# Design review: a nanobody against a protochlorophyllide reductase subunit B-like domain

The starting design was a nanobody (VHH) that sat with all three CDRs against a mostly helical patch of its target, a light-independent protochlorophyllide reductase subunit B-like C-terminal domain-containing protein from Pseudomonadota. Every structure and binding outcome here comes from computation, not experiment.

Target sequence: MPEKQLETAGAEAGDTATLDAPTDAPTWTPDAEQELKKIPFFVRGKVKRNTERFAQARGDREITVETLYDAKAHYSA

Starting design: QVQLQESGGGLVQPGGSLRLSCAASGFIDDIIFERWYRQAPGEEREFVAFIFELYGRANYADSVKGRFTISRDNGKNTLYLQMNSLKPEDTAVYFCVAVVTGFTESWGQGTQVTVSS

The two are predicted to dock like this:
Amino acid sequence: MPEKQLETAGAEAGDTATLDAPTDAPTWTPDAEQELKKIPFFVRGKVKRNTERFAQARGDREITVETLYDAKAHYSA
Amino acid sequence: QVQLQESGGGLVQPGGSLRLSCAASGFIDDIIFERWYRQAPGEEREFVAFIFELYGRANYADSVKGRFTISRDNGKNTLYLQMNSLKPEDTAVYFCVAVVTGFTESWGQGTQVTVSS
Repeated sequence: MPEKQLETAGAEAGDTATLDAPTDAPTWTPDAEQELKKIPFFVRGKVKRNTERFAQARGDREITVETLYDAKAHYSA
Repeated sequence: QVQLQESGGGLVQPGGSLRLSCAASGFIDDIIFERWYRQAPGEEREFVAFIFELYGRANYADSVKGRFTISRDNGKNTLYLQMNSLKPEDTAVYFCVAVVTGFTESWGQGTQVTVSS
């Protein structure tokens, strides 16, 4: 792994530099994070939590744009 | 804004076929996925099918699998529901729904499908 400023070698699927990021927590793809920002600010926290709960229940390791909208379909009934 | 207009409903005998259309206009590039719902009198709306165009994926309610096909003609900005082997329990008002970026939904007015002898 290159040690230039573009990398942090971590123990995990994420690129966290913190000391205790869990390896089994789902991670958001860059596309999904950009899509999350399009959602109105005042509901964004709830959408994020619901999507993470939905992904965890399915055993997903990654949250993609598809995951985000699958979760919306699930909770919107 | 996205505007949706359904058509293609009608009266058909059991075992027959219909194709519903849902024409989209307005800011159609914002559409993320589209769905069909149906609602019989006195019942809650029921999911029928959806298509997630970005990923080329379609899903169906168990009650319609193998009989209904959702598809899209991108050149006409039109969503279709091909309904084959229709049964009396398929009688309902069918709605198309577009889910657009930012979690906004647009609904059509609905089209009546009646399956009866």

Numbering is sequential along each chain and follows no antibody scheme. Target Y69 lay at the centre, surrounded by binder I32, F33, F52, V99 and F103 and hydrogen-bonded to the backbone of binder G102. Binder F103 also reached target I39, V47, L68 and K72. Salt bridges joined binder R57 to target E66 and D70, and binder E105 to target K72.

Each variant made swaps in the template, meaning the best binder design up to that point.

## R35T/F52Y

R35T/F52Y on the binder: predicted binding down against the template. Binder R35 had only grazed target A73, while F52 had rested against target E66 and Y69. The variant could not be placed reliably, so its contacts could not show which swap was responsible. It was set aside.

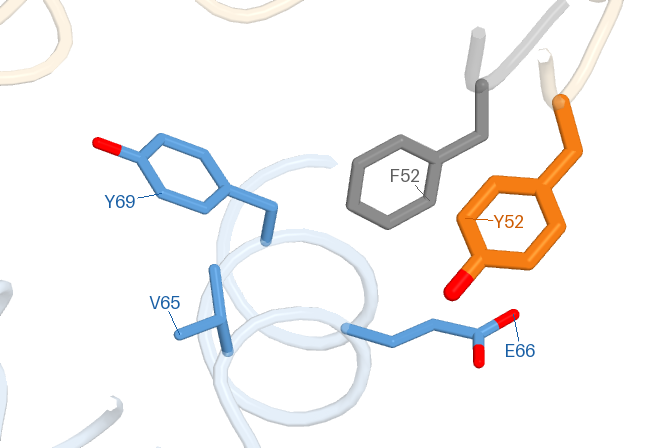
F52Y overlaid on the earlier pose near target V65, E66 and Y69, with the old side chain gray, the new one orange and target residues blue. The close-ups each come from a single predicted structure, whose polar contacts are dashed; the text goes by what most predictions agree on, which may be fewer bonds.

## R57G/G102E

Here R57G/G102E lowered predicted binding, and the template stood. R57G removed the charge that had paired with target E66 and D70. G102E added an acidic side chain where the binder backbone had bonded to target Y69. Either could have hurt, but no dependable pose emerged.

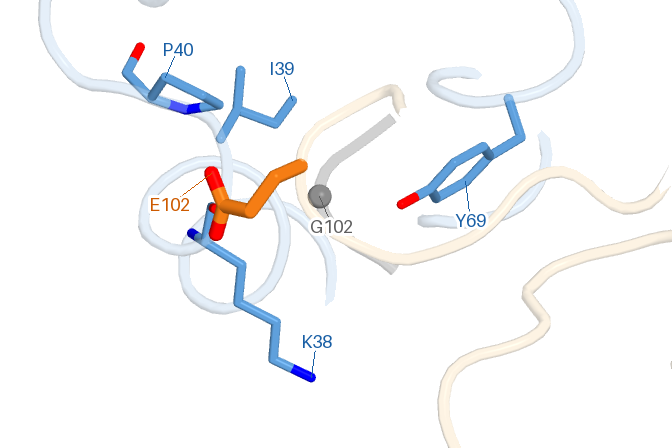
G102E overlaid on the earlier pose, with target K38, I39, P40 and Y69.

## F52Y

Following F52Y, the binder was predicted to bind more strongly, and this variant became the template. The pose shifted: binder residue 52 left target E66 and Y69 for target F54, D70 and H74, hydrogen-bonding to the last. Binder E34 gained a salt bridge to target K72, while binder R57 lost its bridge to target E66 and binder F33 left target Y69.

Tyrosine keeps the ring and adds a hydroxyl, which probably suited this polar surface. The result also implicated R35T in the earlier loss, though that arginine's faint contact did not explain why.

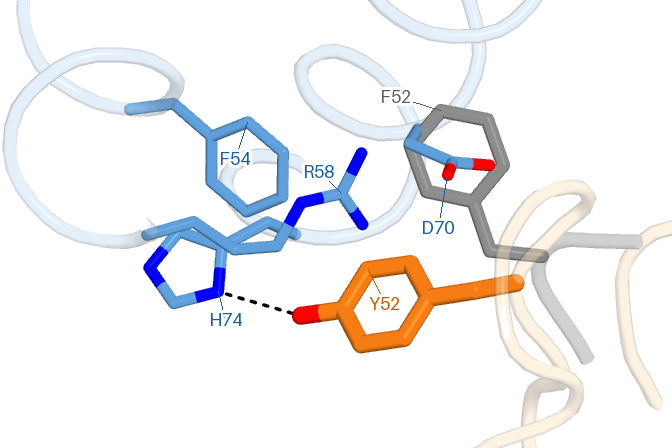
F52Y with the old binder overlaid on the new pose, beside target F54, R58, D70 and H74.

## F33M/Y52H

F33M/Y52H greatly weakened predicted binding and was dropped. Binder F33 had no stable contact in the template, whereas Y52 lay against target F54, D70 and H74. The shorter histidine may have failed to reach those partners, but there was no reliable pose to check.

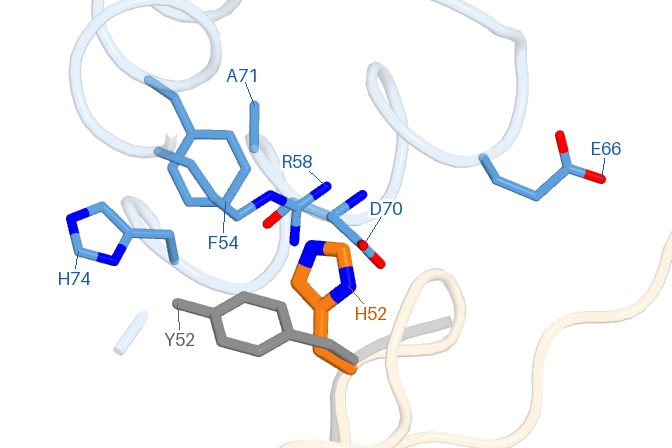
Y52H overlaid on the earlier pose, near target F54, D70 and H74.

## E34T/L54E

Against the template, E34T/L54E was predicted to make a far poorer binder. It had no trustworthy pose and was discarded. E34T removed the charge paired with target K72. Binder L54 had touched target E66 and made a backbone hydrogen bond to target D70, so a glutamate there plausibly met repulsion from these acids.

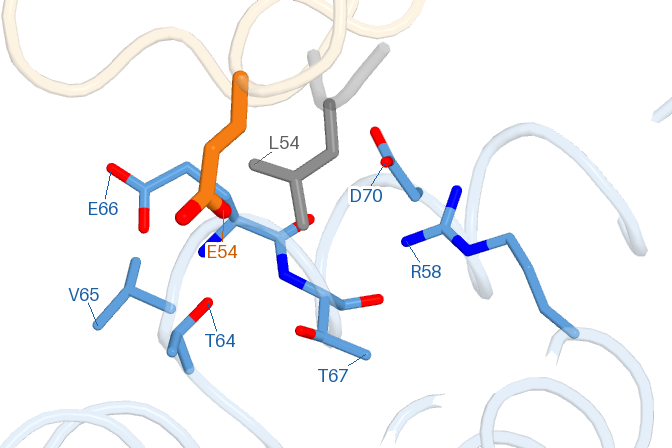
L54E overlaid on the earlier pose, near target R58, E66 and D70.

## F33M

F33M on the binder: predicted binding about flat, so the template stayed. The flexible methionine reached target Y69, which F33 had no longer held. The pose moved, bringing binder Y52 onto target E66 and Y69, while binder E34 lost target K72 and A73 and binder F50 lost target A77. Gains and losses apparently cancelled, which also pointed to Y52H as the trouble in F33M/Y52H.

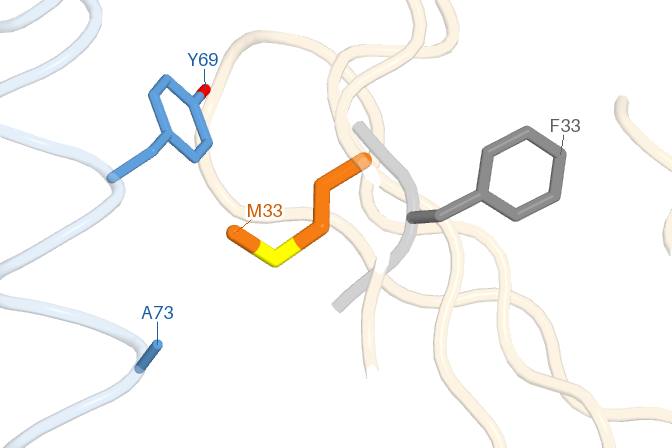
F33M beside target Y69 and A73.

## F33M/Y55S

Here F33M/Y55S raised predicted binding, and both swaps entered the template. Binder Y55 had leaned on target R58 and hydrogen-bonded to target D60; S55 bonded to target E66 instead. The pose shifted much as with F33M alone, putting binder M33 and Y52 on target Y69.

Since F33M alone had been neutral, Y55S made the difference in this background. A small hydroxyl side chain probably fitted beside the target E66 carboxylate more easily than a bulky ring.

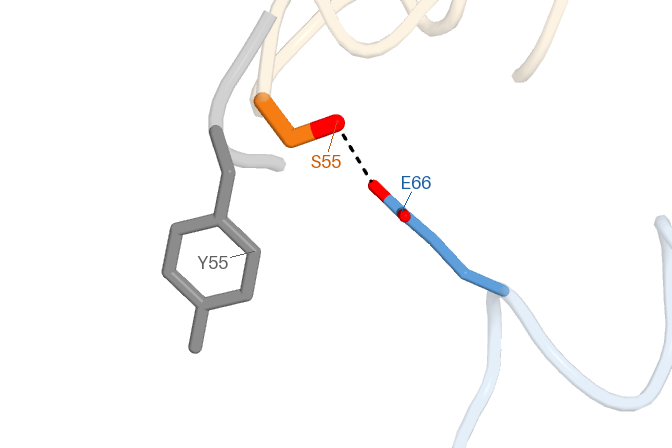
Y55S with the old binder overlaid on the new pose, beside target E66.

## F103I/E105D

Following F103I/E105D, the binder was expected to bind more weakly, and neither swap was kept. Binder I103 retained target I39, Y69 and K72 but lost V47 and L68. The shorter D105 kept the salt bridge to target K72 without packing against it. A new hydrogen bond from binder T101 to target E35 seemingly could not offset the thinner packing.

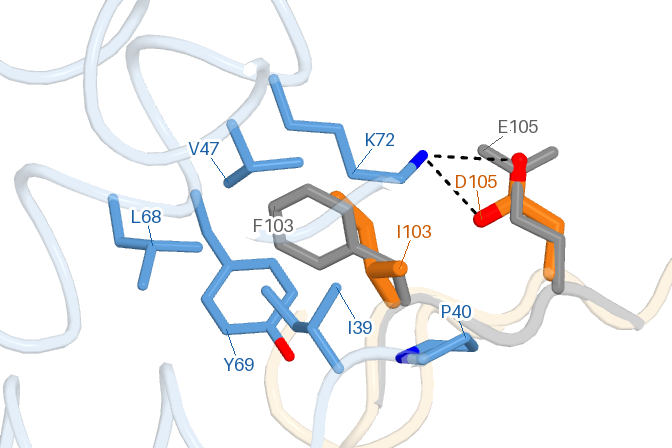
F103I/E105D among target I39, V47, L68, Y69 and K72.

## V100I/F103L

V100I/F103L weakened modelled binding, leaving the template in place. Binder residue 100 only brushed target Y69 before and after. L103, like isoleucine, lost target V47 and L68, suggesting that this hydrophobic patch needed phenylalanine's reach, although the swap was not tested alone.

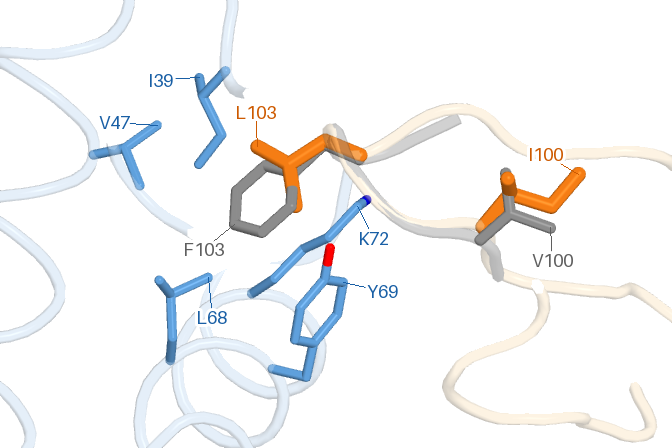
V100I/F103L with target I39, V47, L68, Y69 and K72.

## F103W

Against the template, F103W was predicted to make a poorer binder and was not adopted. Tryptophan kept all of phenylalanine's partners and made a backbone hydrogen bond to target Y69, while binder I32 gained target V65. The contacts did not explain the loss; the larger ring may have fitted less comfortably.

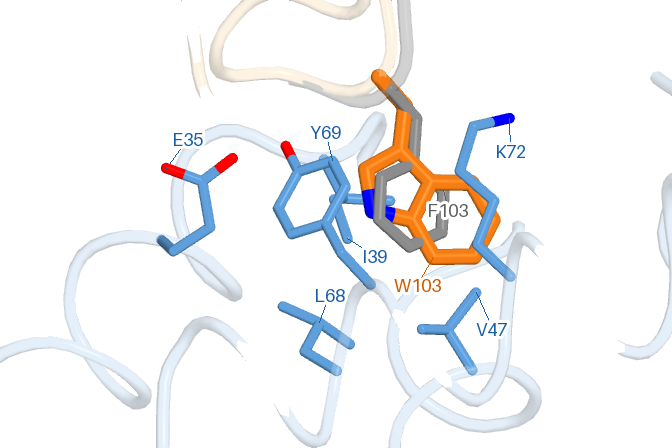
F103W among target E35, I39, V47, L68, Y69 and K72.

## S55P/F103L

S55P/F103L on the binder: predicted binding sharply down, and the template held. Proline removed the hydroxyl available to target E66 and would constrain CDR2, while leucine had already fallen short of target V47 and L68. The costs may have compounded, though the variant's placement was uncertain.

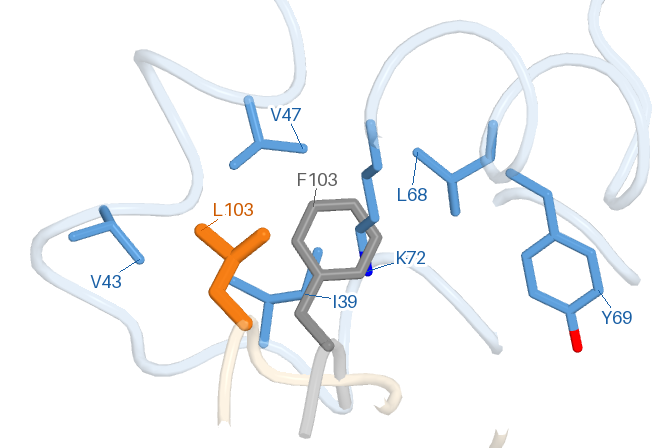
F103L with target I39, V43, V47, L68, Y69 and K72.

## I32T/S55L

Here I32T/S55L lowered predicted binding steeply and was rejected. Threonine offered less nonpolar surface where binder I32 had met target Y69, and leucine's side chain could not replace serine's hydrogen bond to target E66. Without a credible pose, both explanations remained inferences.

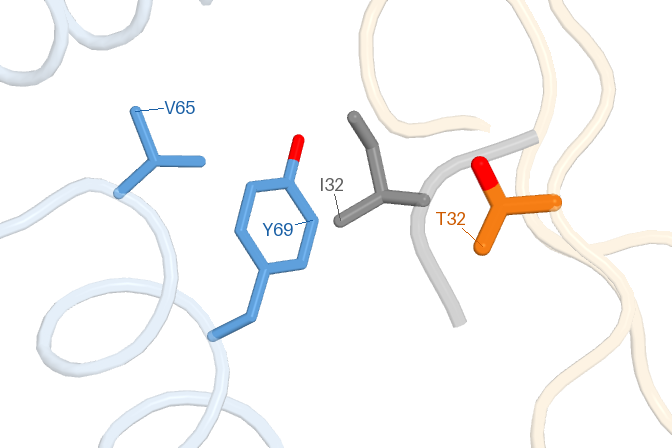
I32T overlaid on the earlier pose, beside target V65 and Y69.

## Y52F/T101R

Following Y52F/T101R, the binder was predicted to bind more weakly, so the template was retained. Without its hydroxyl, binder residue 52 lost hydrogen bonds to the target backbone at E66 and D70 and to the D70 side chain. It also left target Y69.

Binder T101 had touched target E35; R101 formed salt bridges with target D31 and E35 but came near the positive target K38. The bridges from binder R57 to target E66 and binder E105 to target K72 disappeared. The new charge pairs apparently did not repay these costs.

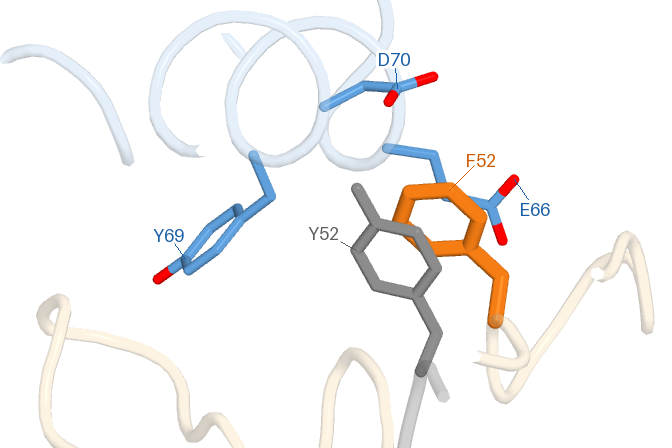
Y52F beside target E66, Y69 and D70.

## I32F/E105W

I32F/E105W severely weakened predicted binding and went no further. E105W removed the binder's charge partner for target K72, and I32F may have crowded the packing around target Y69. No convincing pose was available to separate these possibilities.

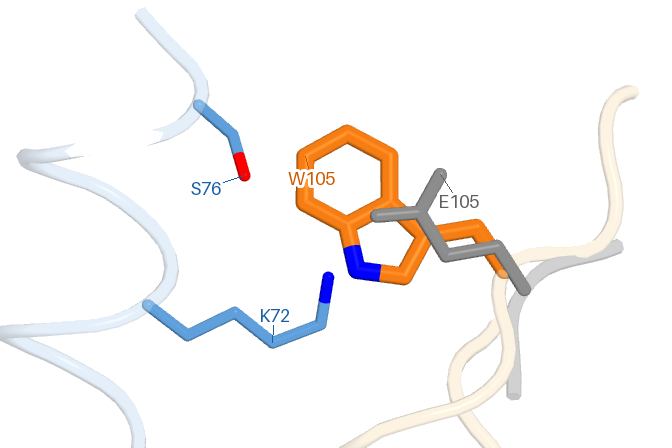
E105W overlaid on the earlier pose, near target K72 and S76.

## V99F/T104K

Against the template, V99F/T104K was predicted to make a better binder, and both swaps were carried forward. Binder F99 kept valine's contacts with target Y69 and K72 and extended to A73. Binder residue 104 had no lasting target contact as either threonine or lysine. Broader nonpolar coverage of the helix was the likelier explanation, but neither swap was isolated.

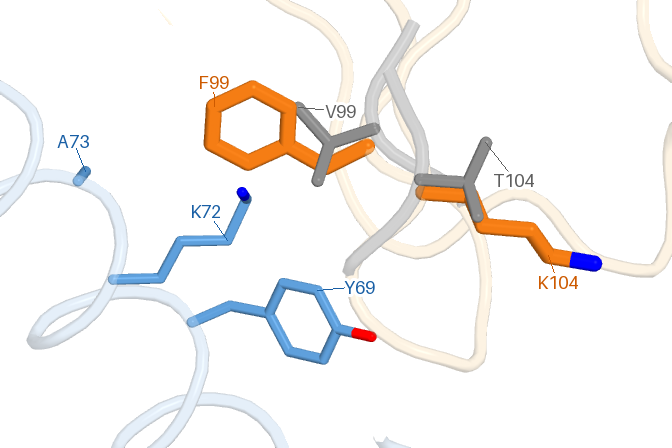
V99F/T104K with target Y69, K72 and A73.

## Y52P/R57Y

Y52P/R57Y on the binder: predicted binding far down, with no change of template. The swaps removed the hydrogen-bonding ring and the positive charge that had engaged target E66 and D70. The pose was unresolved, plausibly because CDR2 had lost most of its hold on these acids.

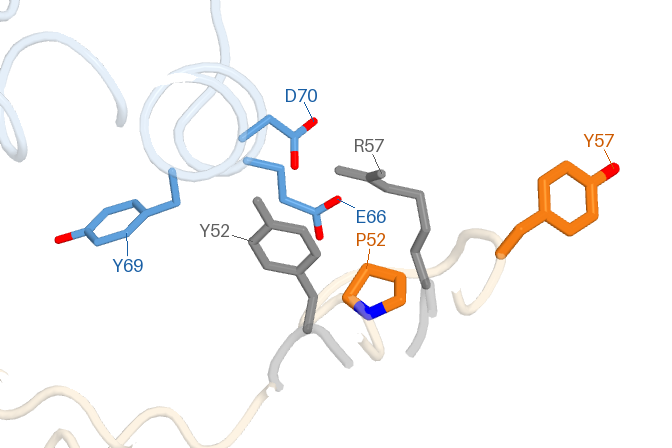
Y52P/R57Y overlaid on the earlier pose, with target E66, Y69 and D70.

## Y52F/G102P

Here Y52F/G102P greatly lowered predicted binding and was dropped. Binder F52 again lacked tyrosine's hydrogen bonds. Binder G102 had made backbone hydrogen bonds to target E35 and Y69, whereas P102 merely rested on target K38. Binder V100 also lost its backbone bond to target Y69. Proline is rigid and has no amide hydrogen, so it probably disturbed CDR3 on top of the loss in CDR2.

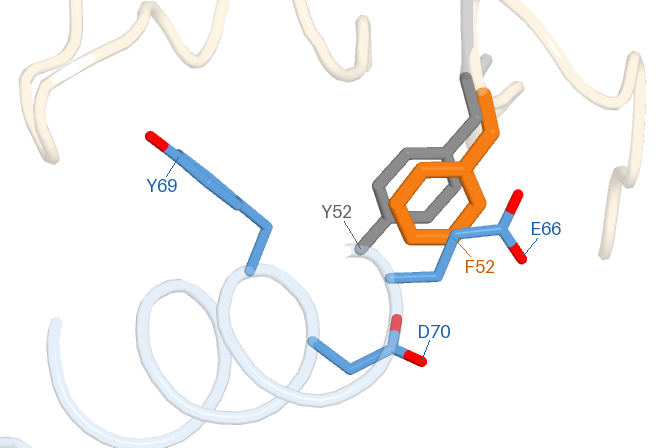
Y52F near target E66, Y69 and D70.

## R57N

Following R57N, the binder was predicted to bind more weakly, and arginine stayed. Salt bridges to target E66 and D70 gave way to a hydrogen bond with E66. This isolated swap suggested that a short, neutral side chain could not substitute for arginine's charge and reach.

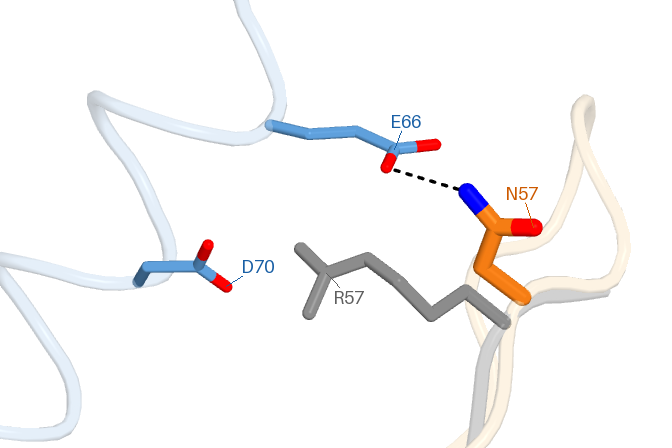
R57N beside target E66 and D70.

## I32F/F99Y

I32F/F99Y weakened predicted binding by a wide margin and was not kept. Binder I32 had fitted against target V65 and Y69, and F99 against target Y69, K72 and A73. The variant could not be positioned with confidence. Extra bulk at 32 or a poorly accommodated hydroxyl at 99 might have been responsible.

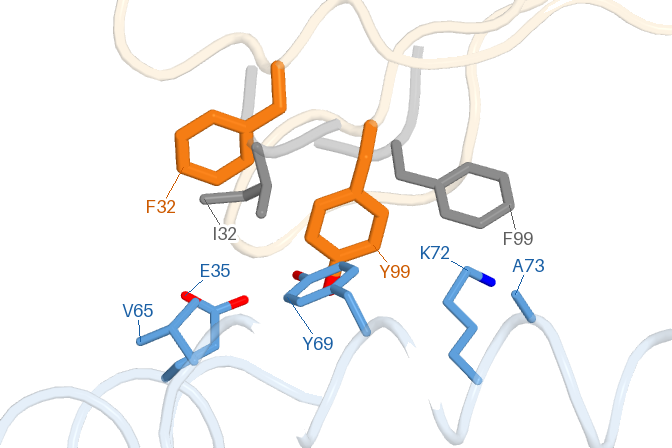
I32F/F99Y overlaid on the earlier pose, with target E35, V65, Y69, K72 and A73.

## F33M/F52Y/Y55S/V99F/T104K

The best design overall carried F33M/F52Y/Y55S/V99F/T104K. It was predicted to bind far better than the start, with a confidently modelled interface.

Final design: QVQLQESGGGLVQPGGSLRLSCAASGFIDDIIMERWYRQAPGEEREFVAFIYELSGRANYADSVKGRFTISRDNGKNTLYLQMNSLKPEDTAVYFCVAFVTGFKESWGQGTQVTVSS

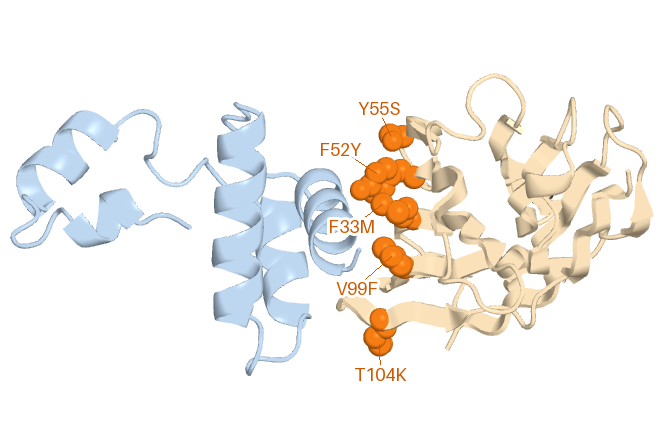
The whole final complex, with the target pale blue, the binder pale orange and side chains that differ from the start as orange spheres.

The predictions favored nonpolar packing around target Y69, supplied by binder I32, M33, F99 and F103, with CDR3 backbone hydrogen bonds from V100, G102 and F103. At binder 103 they preferred phenylalanine: the aliphatic replacements missed target V47 and L68, and tryptophan fared worse despite reaching them. Facing the acidic target E66 and D70, they favored a binder with a hydroxyl-bearing ring at 52, a small hydrogen-bonding serine at 55 and a long, positive arginine at 57. Binder E105 provided both opposite charge and packing for target K72.

The clearest things to avoid were changing the size of binder F103, removing the hydroxyl of Y52 and neutralizing R57. On the less certain evidence of paired swaps, the predictions also disfavored replacing binder I32, R35, G102 or E105, placing an acid at 54, and putting proline at 52, 55 or 102.